Client: The target is a type II toxin-antitoxin system HicA family toxin from a Deltaproteobacteria bacterium: MNYTGKHLTKAALKLGYMIKEGGKHILVFDPTTGRLISIFPRGKIKKKGTLAAILKQLGVTEAELKNLI

The starting antibody Fv is: VH: QVQLQESGPGLVAPSQSLSITCTVSGFSLSISDINWVRQPPGKGLEWLGMIEYKGKTYYNSALKSRLSISKDNSKSQVFLKMNSLHTDDTARYYCARDFLGGLDYWGQGTTLTVSS VL: DIVLTQSPASLSASVGETVTITCRASGNLKLNIAWYQQKQGKSPQLLVYYSDFLADGVPSRFSGSGSGTQYSLKINSLQPDDFGSYYCQHNPQYVGTFGGGTKLEIK

This is the structural model for those sequences.
Amino acid sequence: MNYTGKHLTKAALKLGYMIKEGGKHILVFDPTTGRLISIFPRGKIKKKGTLAAILKQLGVTEAELKNLI
Amino acid sequence: QVQLQESGPGLVAPSQSLSITCTVSGFSLSISDINWVRQPPGKGLEWLGMIEYKGKTYYNSALKSRLSISKDNSKSQVFLKMNSLHTDDTARYYCARDFLGGLDYWGQGTTLTVSS
Amino acid sequence: DIVLTQSPASLSASVGETVTITCRASGNLKLNIAWYQQKQGKSPQLLVYYSDFLADGVPSRFSGSGSGTQYSLKINSLQPDDFGSYYCQHNPQYVGTFGGGTKLEIK
């Protein structure tokens, strides 16, 4: 598990999502509708299941994520 | 600038029906979710229901049998209808936009009084 | 259905004090809670969304916190303009539930 919230934020911005950063969590929104797409911690994503869920919510594979970060 | 404004009949007799119109500007209903909330005098906020951007509706389960929400995207209007009114329905009625996890813009509200 | 129990129902405080209002839920909200301020005779205004994110234009003396079933709104250094009613809301897509409110009055 090598990914942090900063990596996911960079990818989300490149995918065209809106980002709101808090002290502990990052929110990802569809900029058109304002609907929540994903929420993740700023720090390291510790569980593979959590990462897989976030990637599904962002609409990318891990390979695509690596190309965005 | 984002604005919402409610308009309604003001005074209605018991057993009749309420119809309130929410007119919006500064954003498009075709991509926005609108909620309805009411507040009886001196009391708290009560969620009534919502219409999501594609037109599907959801209602407070306690009121569902009496409520209907619809909209006309081309007129920038959302409609709230409530049947079988009784005096407990006396309240200020609001429409509000749901954006980024909260109701970020509210109308000024319109007062409904249900009285003989 | 999620039930929100807000406490206290009313609260008196002086300008300059710090106050905390709590919202307890009957189930896990997964941070999906908003806070609103309503001044007498006015529409509610969004203060906080997703537990601890400030809405645009809200002063930093307001802060939200919490997780799971218990959430709080904290107001540091109360100003005269902060007196009014406060509501929490669980606002998942397609459902909205409000707490009972907290009336904050000047002592």

Consultant: All structures and outcomes here are computed, so experiments might show something different.

Client: Round one changes H:Glu52 to Ser, L:Leu31 to Tyr and L:Gln93 to Ile (numbering is sequential along heavy chain H: and light chain L:, and unprefixed residues are the target's). The glutamate has no stable contact, the leucine meets His25 and the glutamine grazes Arg35. Is this an improvement?

Consultant: No, a predicted step backward. No reliable pose emerges to show which change is responsible, and the start remains the running best.

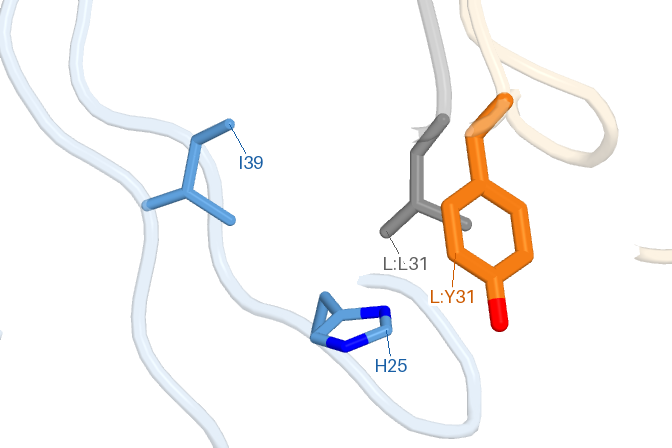
L:Leu31 to Tyr near His25 and Ile39, with the old side chain gray, the new orange and target residues blue. Here and below, any dashes link polar atoms that lie close in one sampled model; the text follows the consensus of the predictions, so the two can differ.

Client: L:Tyr50 rests against Leu27 and Leu36. Does L:Tyr50 to Glu retain, exceed or fall short of the running best's binding?

Consultant: It is predicted to fall far short. Its placement is uncertain, but a carboxylate probably suits those leucines poorly.

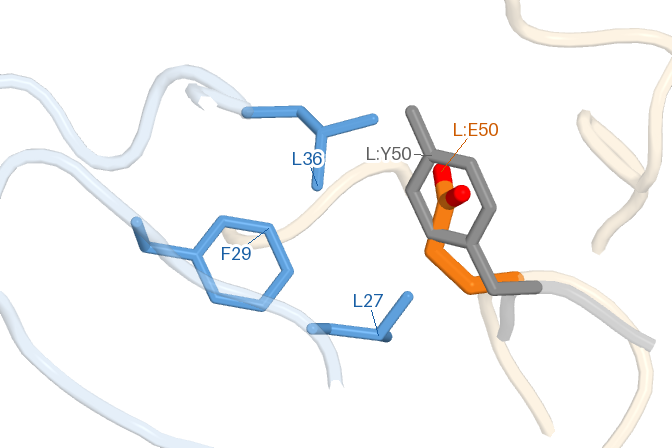
L:Tyr50 to Glu, overlaid on the earlier pose, with Leu27, Phe29 and Leu36.

Client: H:Leu100, in CDR-H3, leans on Phe29. True or false: H:Leu100 to Ala would favor binding.

Consultant: False; predicted binding drops sharply, with no dependable pose. Shortening the side chain may leave Phe29 poorly covered.

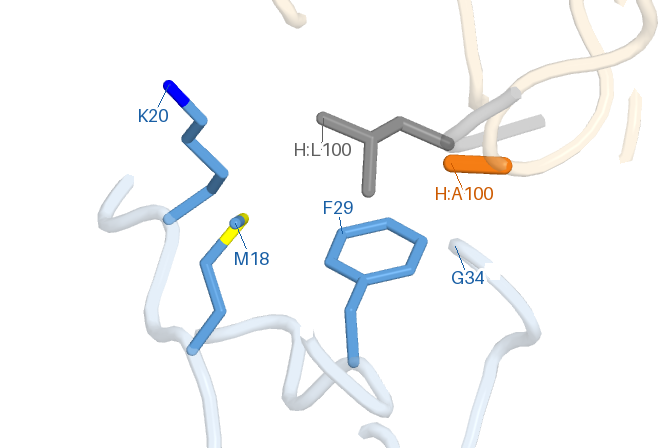
H:Leu100 to Ala, overlaid on the earlier pose, near Phe29 and Gly34.

Client: What's the effect of H:Ile31 to Val, H:Leu100 to Ser and L:Tyr50 to Phe? The isoleucine brushes Thr32 and Thr33; the other two cover Phe29, Leu27 and Leu36.

Consultant: Strongly negative, as modelled. The pose is unresolved. Polar serine beside Phe29 is a suspect, though not an isolated one.

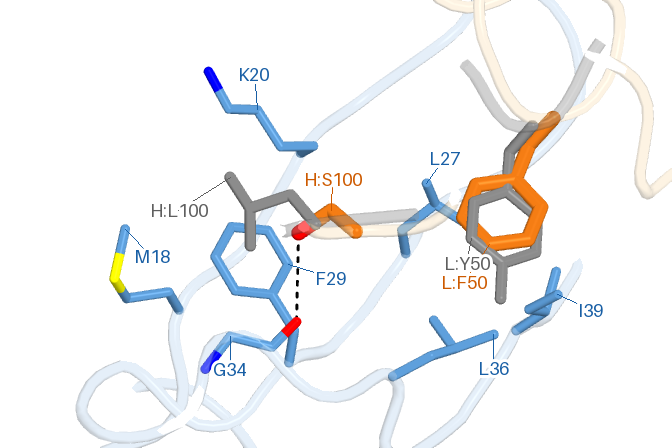
H:Leu100 to Ser and L:Tyr50 to Phe near Leu27, Phe29 and Leu36.

Client: Would H:Tyr53 to Asp, L:Tyr50 to Leu and L:Phe53 to Trp make the binder better? H:Tyr53 meets Arg35, L:Tyr50 the two leucines, and L:Phe53 spans Lys20 through Gly22, His25 and Leu27.

Consultant: Probably not; it looks much worse and finds no clear pose. Replacing three contacting rings may spoil the fit.

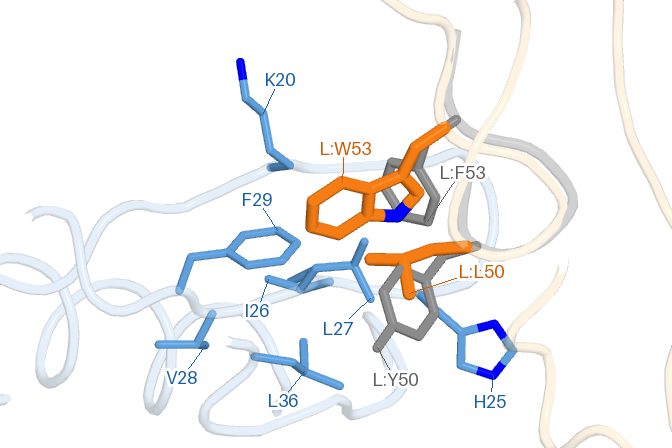
L:Phe53 to Trp and L:Tyr50 to Leu, overlaid on the earlier pose, around Leu27.

Client: Is H:Leu100 to Phe with L:Tyr49 to Pro and L:Tyr94 to Trp a downgrade? The leucine touches Phe29, framework L:Tyr49 touches Leu27, and L:Tyr94 has no regular partner.

Consultant: Yes, a large predicted downgrade, without a trustworthy pose. Proline could distort the framework, or either larger ring could crowd its neighbors.

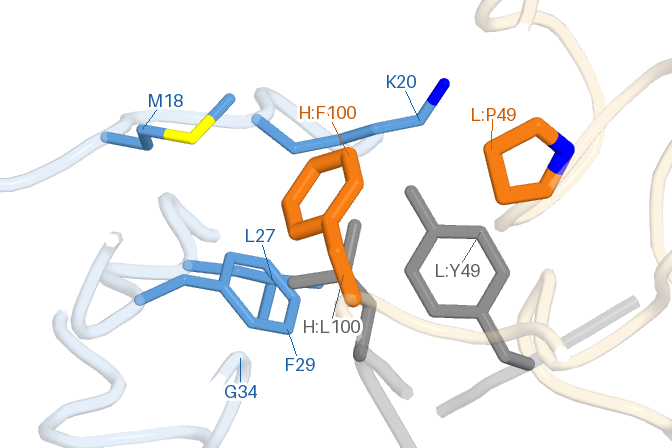
H:Leu100 to Phe and L:Tyr49 to Pro near Leu27 and Phe29.

Client: Is H:Leu100 to Ile alone, at that Phe29 contact, an improvement?

Consultant: No, predicted binding is worse. The contacts are uncertain, but since the two are isomers, shape seems to matter as well as hydrophobicity.

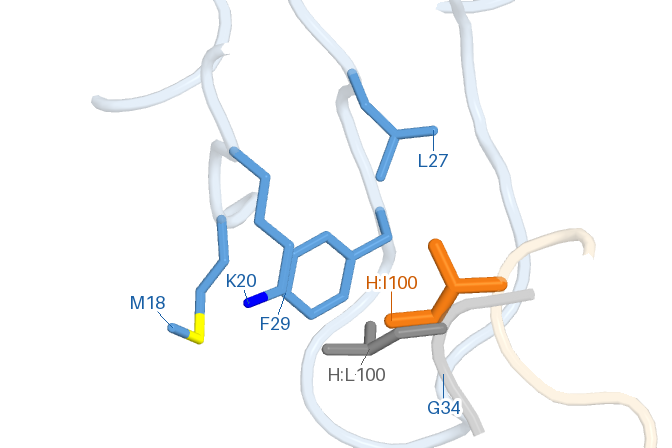
H:Leu100 to Ile near Met18 and Phe29.

Client: H:Asp33, in CDR-H1, forms a salt bridge with Arg35. Does H:Asp33 to Glu retain, exceed or fall short of the running best's binding?

Consultant: It falls far short in the prediction, with no settled pose. The charge is unchanged, so the bridge probably needs aspartate's shorter reach.

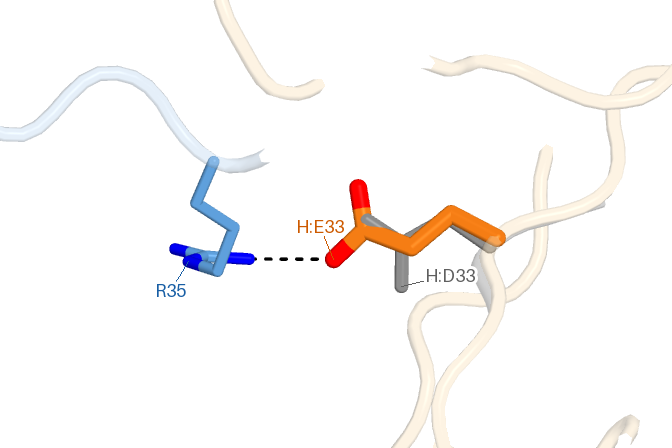
H:Asp33 to Glu beside Arg35.

Client: True or false: H:Ser32 to Ala, H:Leu100 to Ala and H:Gly101 to Leu together would favor binding. Only H:Leu100 has a consistent contact, with Phe29.

Consultant: True, by prediction, and all three changes enter the running best. H:Ala100 touches Phe29 and makes a backbone-to-backbone hydrogen bond with Gly34. H:Leu101 also meets Phe29, while H:Ala32 has no stable contact. L:Leu31 loses His25, and L:Tyr50 loses Leu36. Since H:Ala100 alone fares badly, the neighboring leucine plausibly replaces its missing bulk, though no round isolates that.

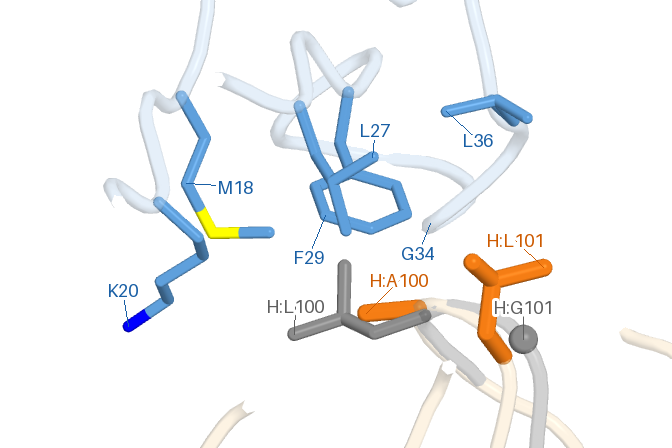
H:Leu100 to Ala and H:Gly101 to Leu near Phe29 and Gly34.

Client: What's the effect of H:Ala32 to Leu, where the alanine has no target partner?

Consultant: Strongly negative in the model. Leucine just reaches Met18, the pose shifts, the H:Asp33 bridge to Arg35 breaks, and H:Phe99 leaves Thr33 and Gly34. Bulk here probably displaces the surrounding loops.

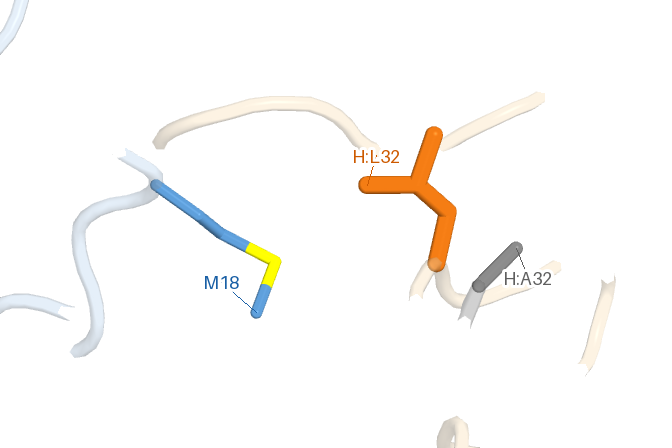
H:Ala32 to Leu near Met18, with the old binder overlaid on the new pose.

Client: H:Ile31 now lies against Thr32 and has a backbone hydrogen bond to Arg35. Would H:Ile31 to Lys make the binder better?

Consultant: Probably, yes; predicted binding improves, and the change is kept. Lysine retains Thr32 but loses the hydrogen bond, so the contacts don't explain the gain.

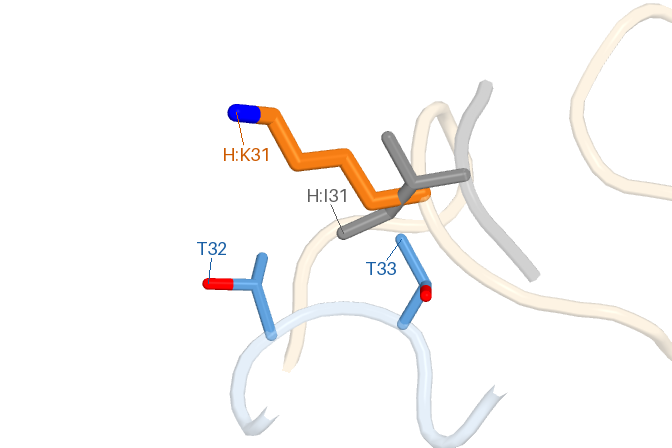
H:Ile31 to Lys beside Thr32 and Thr33.

Client: L:Tyr50 currently covers Leu27 and Ile39. Should L:Tyr50 to Ala be considered a downgrade?

Consultant: Yes, a large one is predicted. Alanine hardly reaches either residue, and the binder moves. L:Leu31 regains His25, but H:Phe99 loses Met18 and Thr33, and H:Ala100 loses Phe29. The tyrosine seems to help position both chains.

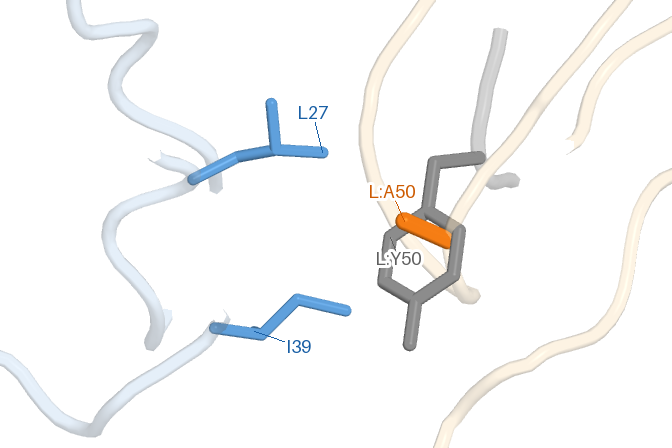
L:Tyr50 to Ala beside Leu27 and Ile39.

Client: L:Phe53, in CDR-L2, lies across Lys20, Glu21, Gly22 and Leu27. Is L:Phe53 to Asn an improvement?

Consultant: No, a computed step backward. Asparagine hydrogen-bonds to the Gly22 backbone, which apparently cannot replace the ring's broad packing.

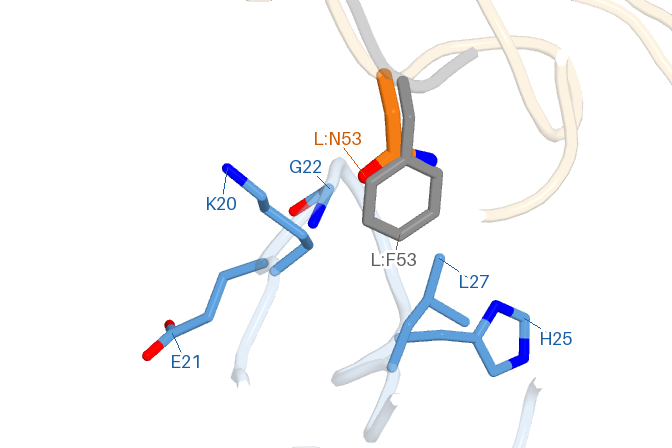
L:Phe53 to Asn near Lys20, Gly22 and Leu27.

Client: L:Asn32, in CDR-L1, has no lasting contact. Does L:Asn32 to Phe retain, exceed or fall short of the running best's binding?

Consultant: It is predicted to exceed it and is carried forward. The ring settles on Leu36 and Ile39, and L:Tyr50 gains His25. Covering that hydrophobic patch is the likely benefit.

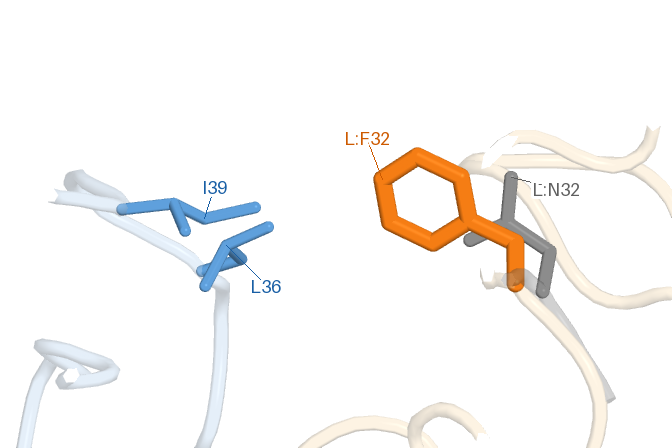
L:Asn32 to Phe beside Leu36 and Ile39.

Client: L:Tyr94, in CDR-L3, now hydrogen-bonds to Arg35. True or false: L:Tyr94 to Gln would favor binding.

Consultant: False; expected binding is about the same, so tyrosine stays. Glutamine makes no stable contact, but H:Glu52 gains a salt bridge with Arg35, perhaps compensating.

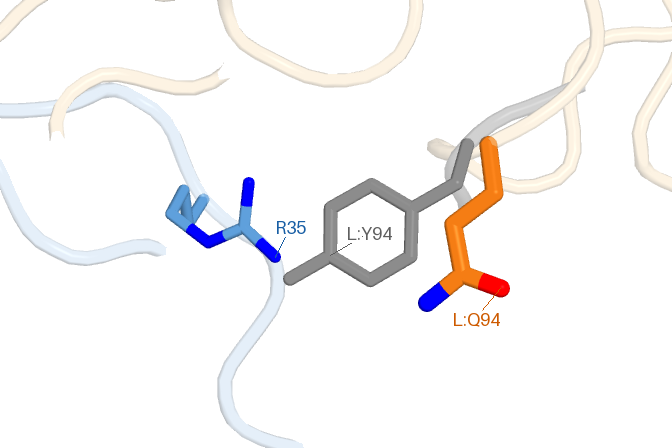
L:Tyr94 to Gln beside Arg35.

Client: What's the effect of H:Lys31 to Tyr, L:Tyr49 to Lys and L:Tyr50 to Arg? The lysine touches Thr32, both tyrosines touch Leu27, and L:Tyr50 also meets His25 and Ile39.

Consultant: Strongly negative, by prediction. H:Tyr31 reaches Thr32 and Thr33, and L:Gln93 hydrogen-bonds to Arg35, but L:Lys49 loses contact and L:Arg50 keeps only Leu27 and Ile39. Trading rings for charges around Leu27 is a plausible cause.

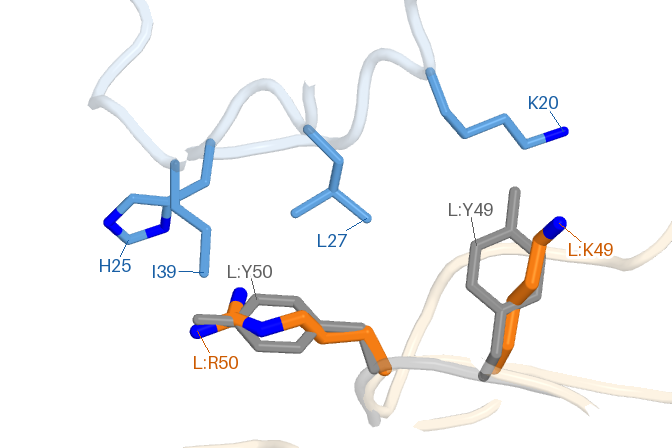
L:Tyr50 to Arg and L:Tyr49 to Lys near His25, Leu27 and Ile39.

Client: Would H:Lys31 to Tyr, H:Asp33 to Ser and H:Ala100 to Asp make the binder better? The lysine meets Thr32, the aspartate Arg35, and the alanine Phe29 and Gly34.

Consultant: Probably not; it looks far worse, and no credible pose is computed. Removing the salt bridge and placing charge beside Phe29 could both contribute.

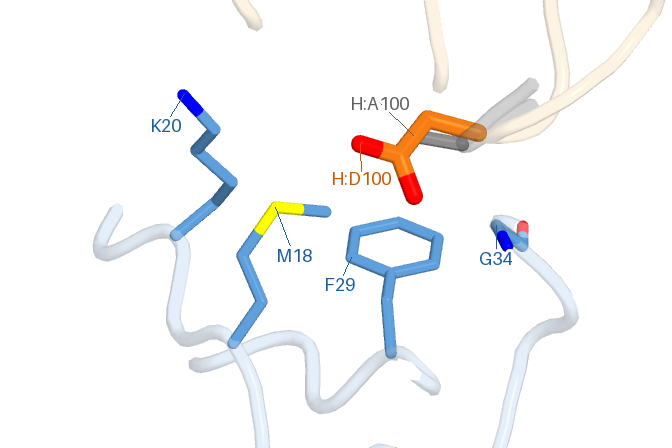
H:Ala100 to Asp, overlaid on the earlier pose, near Phe29 and Gly34.

Client: Which design is best overall?

Consultant: The one carrying H:Ile31 to Lys, H:Ser32 to Ala, H:Leu100 to Ala, H:Gly101 to Leu and L:Asn32 to Phe. Its interface is confidently modelled, and its predicted binding is far better than the start's: VH: QVQLQESGPGLVAPSQSLSITCTVSGFSLSKADINWVRQPPGKGLEWLGMIEYKGKTYYNSALKSRLSISKDNSKSQVFLKMNSLHTDDTARYYCARDFALGLDYWGQGTTLTVSS VL: DIVLTQSPASLSASVGETVTITCRASGNLKLFIAWYQQKQGKSPQLLVYYSDFLADGVPSRFSGSGSGTQYSLKINSLQPDDFGSYYCQHNPQYVGTFGGGTKLEIK

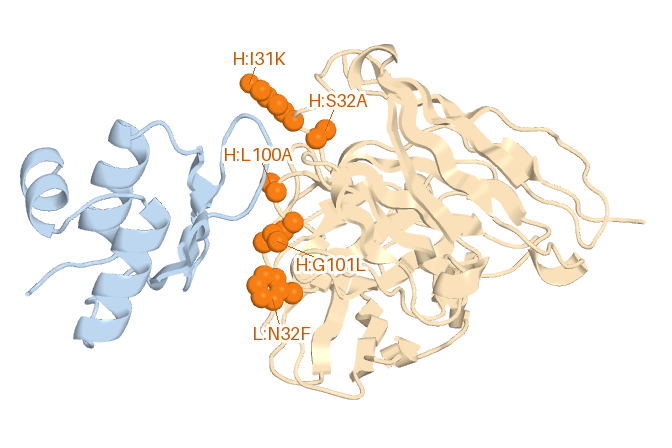
The final complex, with the target pale blue, the binder pale orange and changed side chains as orange spheres.

Client: What does this target want from a binder?

Consultant: The predictions favor hydrophobic cover over Leu27, Phe29, Leu36 and Ile39. The light chain supplies rings at L:Phe32, L:Tyr49, L:Tyr50 and L:Phe53, while small H:Ala100 and bulky H:Leu101 share Phe29, and H:Phe99 covers Met18, Thr33 and Gly34. They also favor short, acidic H:Asp33 opposite Arg35, accompanied by H:Tyr53 and the more replaceable L:Tyr94. H:Lys31 sits against Thr32, and L:Asp56 forms a salt bridge with Lys20.

They disfavor charges against the hydrophobic patch, losing the rings of L:Tyr50 or L:Phe53, lengthening H:Asp33, enlarging H:Ala32 to leucine, and shrinking H:Leu100 on its own.